Scientist: The target is a bacterial DUF4340 domain-containing protein: MDPVKVVVHYLNGKILKGFTQDFSPNKDRFHLYSAAKPSEDSIEVILNELKALFFVHDFVGNRMYKERKKYMEGEKPQGRKIEVTFADGEMMVGSTLGYDPKRLGFFIFPTDPKGNNMRVFAVNSAVKKTRYL
The starting design is a 63-residue minibinder: NEEFISFEDLEDFEFFLFQNFRIPRFFFEGGRIYFLDRNGKVISRRELRRLYREFLRYQRRLQ

Structure prediction before any mutation:
């Protein structure tokens, strides 16, 4: 499997950046590596300790780019529109293929496909409220 | 709607495609899901059905 760039947001506010090859929405943990190739410096990441996992194009985003928050006319959605409120009070809006509270989490696909975030995996234990739009 | 992908499999199948086959994007139109390769070309229904069968085989091996 090709490694993917991720930004890990812990419930306690800690943020780690790295690569993973073994994340699965059905597994309760994965390994985070500082380089594109798995090596000796991996960290075990336990999903139940996380708020969310961001799949990104680059670790250093473009600060001059303003990510669009509304769909443009004629755009084809990536699922149902959903508003997610995390236990820390943060709110996020995007599209999802399905919210199931019995799973570990679910994917949120950003409104703007040109932004740095390809998708977000919201961890259900960190979610306070969901609302389909 | 004539979707051959079961609703319960959809999120896992989409991630399987993203992670293992470099199929980064999808959209819904007319109640049907379409997947796009990295060049923006729509994956044919025949190829998508083949990939879904691979996904189902992959899931069984994890059991």
Where do they meet?

Colleague: The binder's first helix lies across a hydrophobic target surface that includes F55, L97, F107 and F109, with R103 and R119 nearby. The binder's first strand runs beside the target's K76 to G79 loop. All structures and outcomes here are computed, not measured. Each mutant is compared with the reference, the best design so far.

Scientist: What does R22K do in the binder's loop?

Colleague: The modelled interface holds about level, so the reference stays. Arginine only grazes target D2, while lysine rests against it. Elsewhere, binder F18 leaves target V4, and the strand loses backbone hydrogen bonds to target P77 and Q78, without an evident net cost.

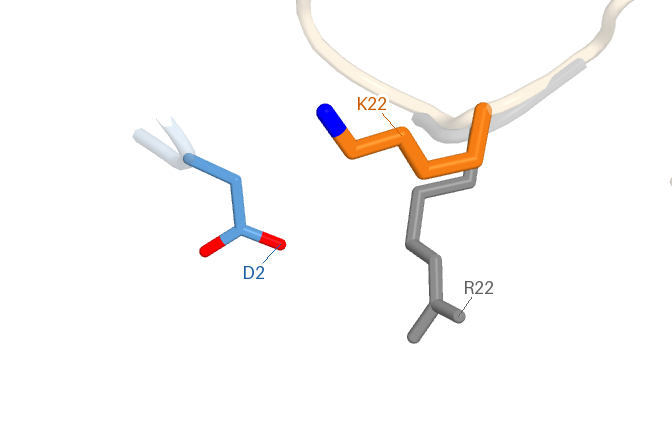
R22K beside target D2, with the old side chain gray, the new one orange and target residues blue. Here and below, any dashes link polar atoms that lie close in one sampled model; a bond that most other predictions lack is treated as absent in the text.

Scientist: How about Q19M with F28D?

Colleague: That pair is expected to hurt. In the helix, methionine trades glutamine's contact with target M1 for V4. In the strand, F28 lies against target Q78, G79 and L97 and makes a backbone bond with P77, whereas aspartate merely brushes Q78. Losing the ring is a plausible cause, though the mutations aren't separated.

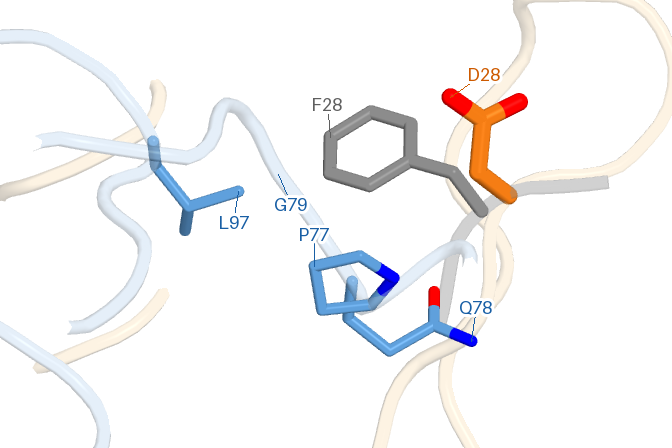
F28D with target P77, Q78, G79 and L97.

Scientist: And F15E, Q19F and V42I together?

Colleague: The modelled interface deteriorates sharply. Binder F15 nestles among target F23, P25, F55 and F107. Glutamate keeps P25 and F107 and pairs with R103, while the new F19 takes up F23, F55 and F107. Binder E11 loses its hold on target F107, and neither residue at 42 makes lasting contact. A charge in that oily patch may be the problem.

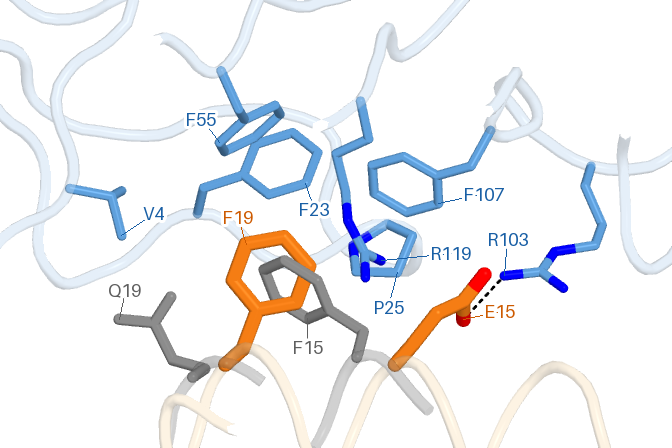
F15E and Q19F among target F23, P25, F55, R103 and F107.

Scientist: What if the helix gets E11D alone?

Colleague: It is expected to hurt. Glutamate forms a salt bridge with target R103, lies against F107 and hydrogen-bonds to its backbone. Aspartate only skims L97, G98 and R103. It carries the same charge but is one carbon shorter, so reach probably matters.

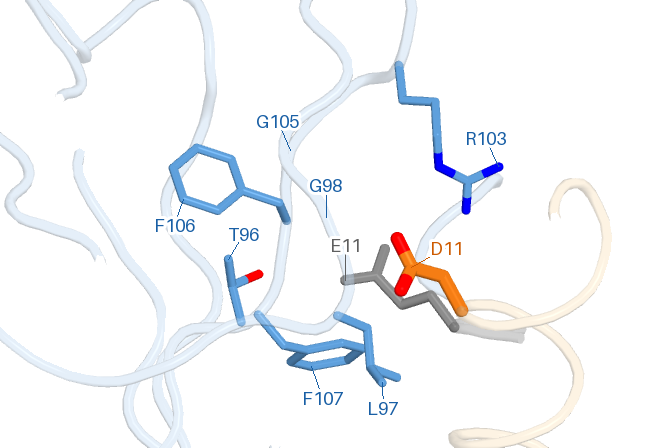
E11D near target L97, G98, R103 and F107.

Scientist: Take F15E, N20F and E29V.

Colleague: These are expected to hurt badly, and the mutant has no reliable placement on the target. The mutations remove binder F15's ring, N20, which touches target M1, and the charge pairing E29 with target K76. Any of these could contribute.

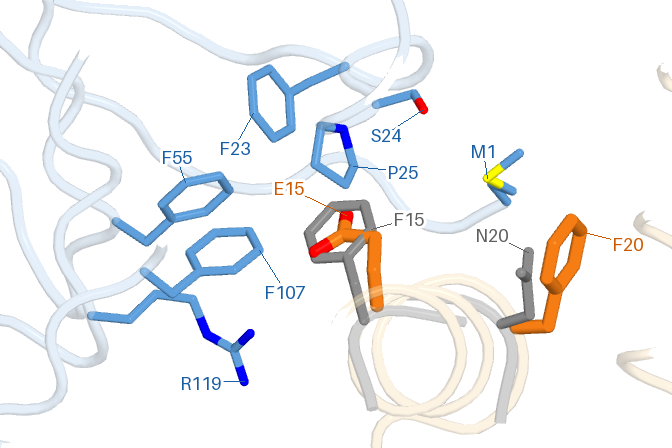
F15E and N20F laid onto the reference pose, near target M1, F23, P25, F55 and F107.

Scientist: What happens with F26N in the strand?

Colleague: The modelled interface deteriorates severely, leaving the binding position uncertain. Phenylalanine sits against target Q78, L97 and F109, with its backbone bonded to Q78. Small, polar asparagine presumably cannot cover that surface.

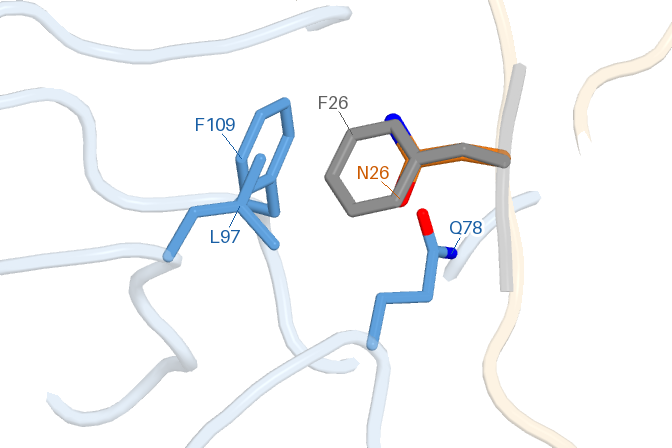
F26N with target Q78, L97 and F109.

Scientist: What about F18V, F27M and E29Y?

Colleague: Expect them to hurt a great deal, with no convincing complex predicted. In the reference, binder F18 spans target V4, F55, M118 and R119, while F27 and E29 both meet target K76. Valine may be too small for that span, and tyrosine cannot form the salt bridge, but their shares are unknown.

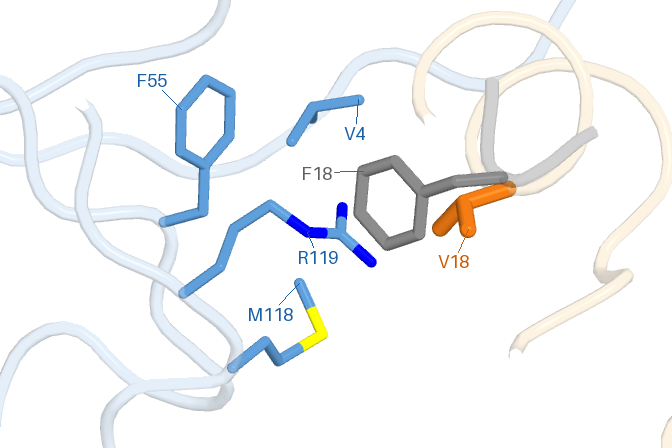
F18V with target V4, F55, M118 and R119.

Scientist: And E11L with E14K?

Colleague: The modelled interface deteriorates drastically, and no dependable arrangement emerges. Binder E11 pairs with target R103, and E14 pairs with target R119 while touching L97 and F109. Removing both acids and adding a positive charge probably suits those arginines poorly.

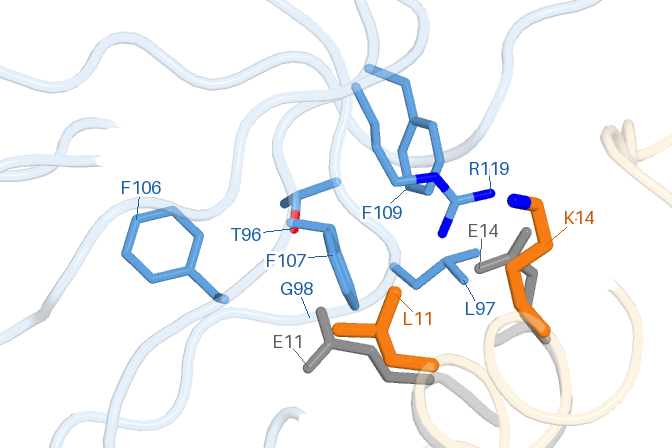
E11L and E14K laid onto the reference pose, near target L97, F107, F109 and R119.

Scientist: How do L10F, E14D and E29D fare?

Colleague: They are expected to hurt heavily. Position 10 still touches target L97, and the aspartates keep the salt bridges to target R119 and K76. However, position 14 loses target F109, binder F18 loses V4, and binder F28 loses Q78 and its bond to P77. The fit may shift, though these contacts don't fully explain so large a drop.

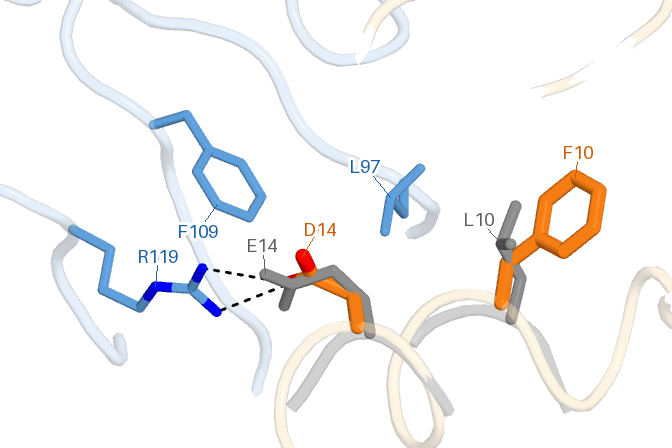
E14D and L10F with target L97, F109 and R119.

Scientist: What does F26H do?

Colleague: The modelled interface improves, and this mutant becomes the reference. Histidine keeps phenylalanine's contacts with target Q78, L97 and F109, but the hydrogen bond now runs from its side chain to Q78's backbone. Binder E11 also gains target F106. Unlike asparagine, histidine offers a flat ring along with polarity, which may explain the fit.

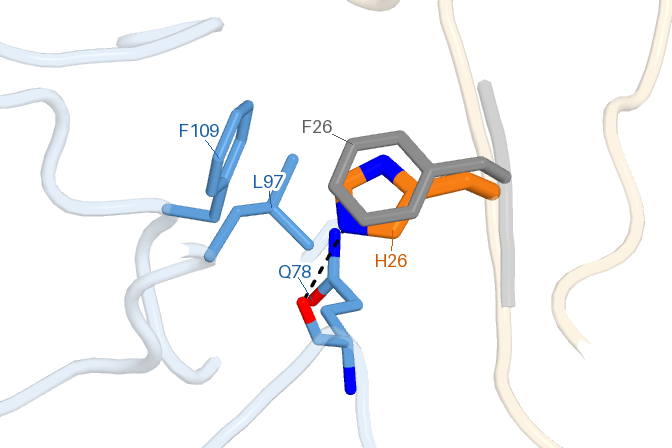
F26H with target Q78, L97 and F109.

Scientist: And F15W with Q19F?

Colleague: They are expected to help, so both carry forward. Tryptophan retains target F23, P25, F55 and F107 and also reaches R119. Binder Q19 only brushes the target in the reference, whereas phenylalanine settles against V4 and Q21. Binder F18 gives up V4, while R22 gains target M1 and a bond to D2's backbone. Broader aromatic coverage is a likely reason, but neither mutation can take the credit alone.

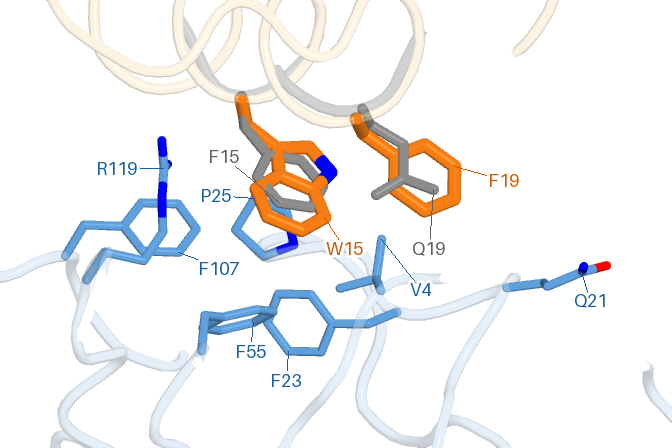
F15W and Q19F with target V4, Q21, F23, P25, F55, F107 and R119.

Scientist: What about L10I, E14S and P24V?

Colleague: With these, the modelled interface improves, and all three join the reference. Isoleucine keeps leucine's contact with target L97. Serine gives up L97, F109 and the salt bridge, instead hydrogen-bonding to target R119 through both side chain and backbone. In the loop, valine reaches target M118, where proline has no stable contact, and binder F18 gains target F55. The individual contributions are unresolved, but position 14 evidently needn't be acidic.

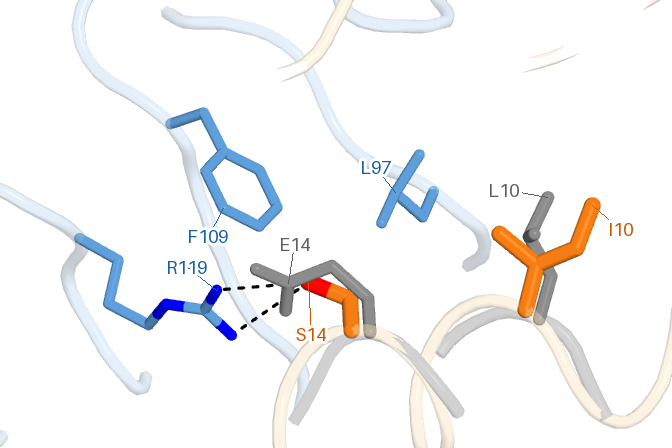
E14S and L10I with target L97, F109 and R119.

Scientist: Consider I10V with R25E.

Colleague: The pair is expected to hurt greatly, with no trustworthy docking. Valine shortens the binder side chain touching target L97, and glutamate reverses the charge of a loop residue that just grazes target P113. Those modest contacts don't explain the size of the loss.

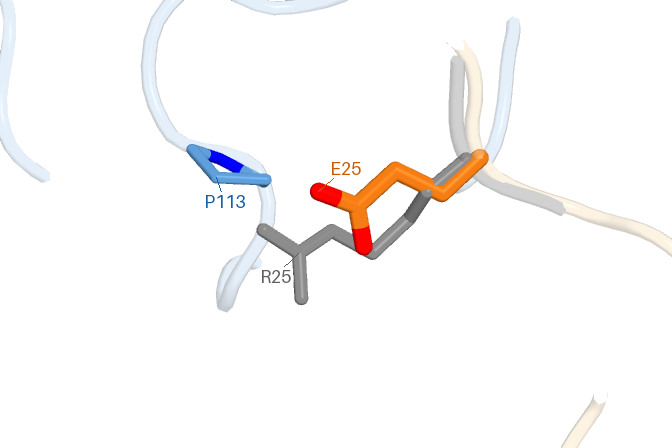
R25E laid onto the reference pose, beside target P113.

Scientist: And S14K by itself?

Colleague: The modelled interface deteriorates steeply, and the binder's placement becomes unclear. Serine hydrogen-bonds to target R119, so lysine probably brings both crowding and charge repulsion. That also fits the earlier mutant containing E14K.

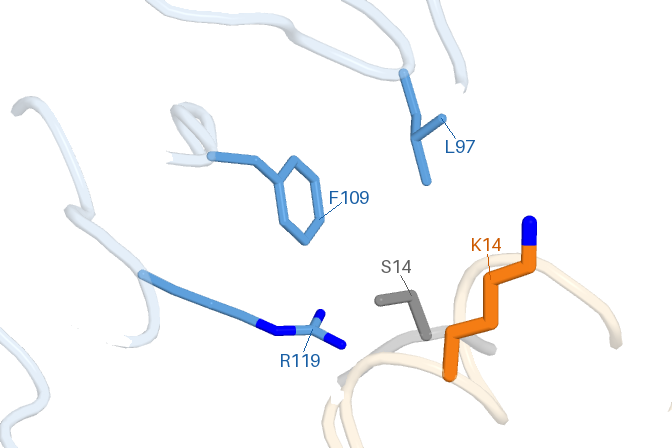
S14K with target L97, F109 and R119.

Scientist: What does F27M do alone?

Colleague: It is expected to make little difference, and the reference keeps F27. Both side chains lean on target K76, so this contact apparently needs no ring.

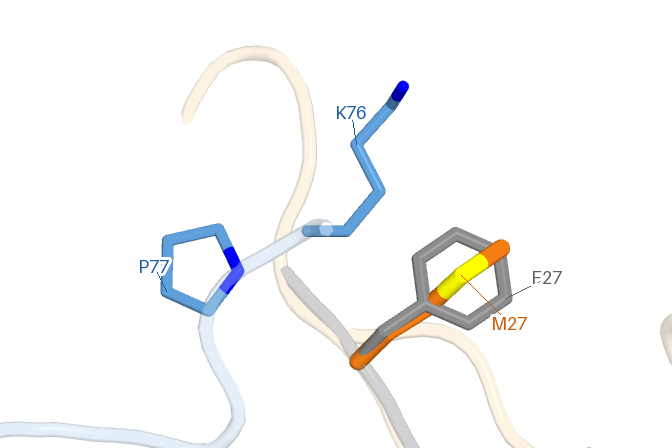
F27M beside target K76 and P77.

Scientist: How about H26I?

Colleague: That is expected to hurt substantially. Isoleucine keeps target L97 and F109, but no longer lies against Q78 and bonds to it only through the binder's backbone. Binder F18 loses target R119, and F28 loses its bond to target P77. Since phenylalanine is tolerated and asparagine is not, a flat ring seems to matter more than hydrophobicity or polarity alone.

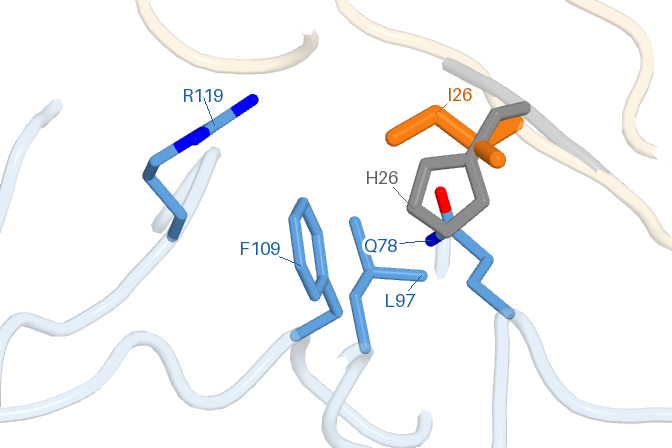
H26I with target Q78, L97, F109 and R119.

Scientist: Which design comes out best overall?

Colleague: The one carrying L10I, E14S, F15W, Q19F, P24V and F26H, whose modelled interface is confident and greatly improved over the start: NEEFISFEDIEDFSWFLFFNFRIVRHFFEGGRIYFLDRNGKVISRRELRRLYREFLRYQRRLQ

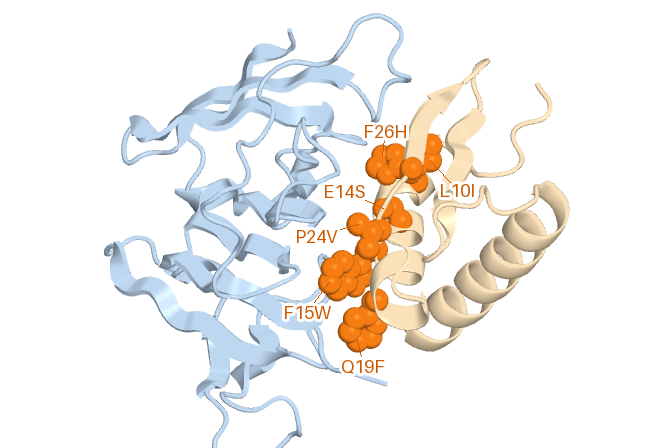
The whole final complex, with the target pale blue, the binder pale orange and side chains that differ from the start as orange spheres.

Scientist: So what does this target want from a binder?

Colleague: The predictions favor aromatic residues at binder positions 15, 18 and 19, covering the target surface around V4, F23, F55 and F107, and at 28, against the target's P77 to G79 loop. Aliphatic residues at 10 and 24 meet target L97 and M118. Those preferences come from combined mutations, so they are less certain individually.

Single mutations favor glutamate's reach at 11, toward target R103 and the F107 backbone, and a flat ring at 26, preferably histidine bonding to target Q78. Serine suits 14, beside target R119, while 22 tolerates lysine and 27 methionine. The predictions argue against shortening E11, putting lysine at 14 or removing the ring at 26, and more tentatively against acids at 15 or 28.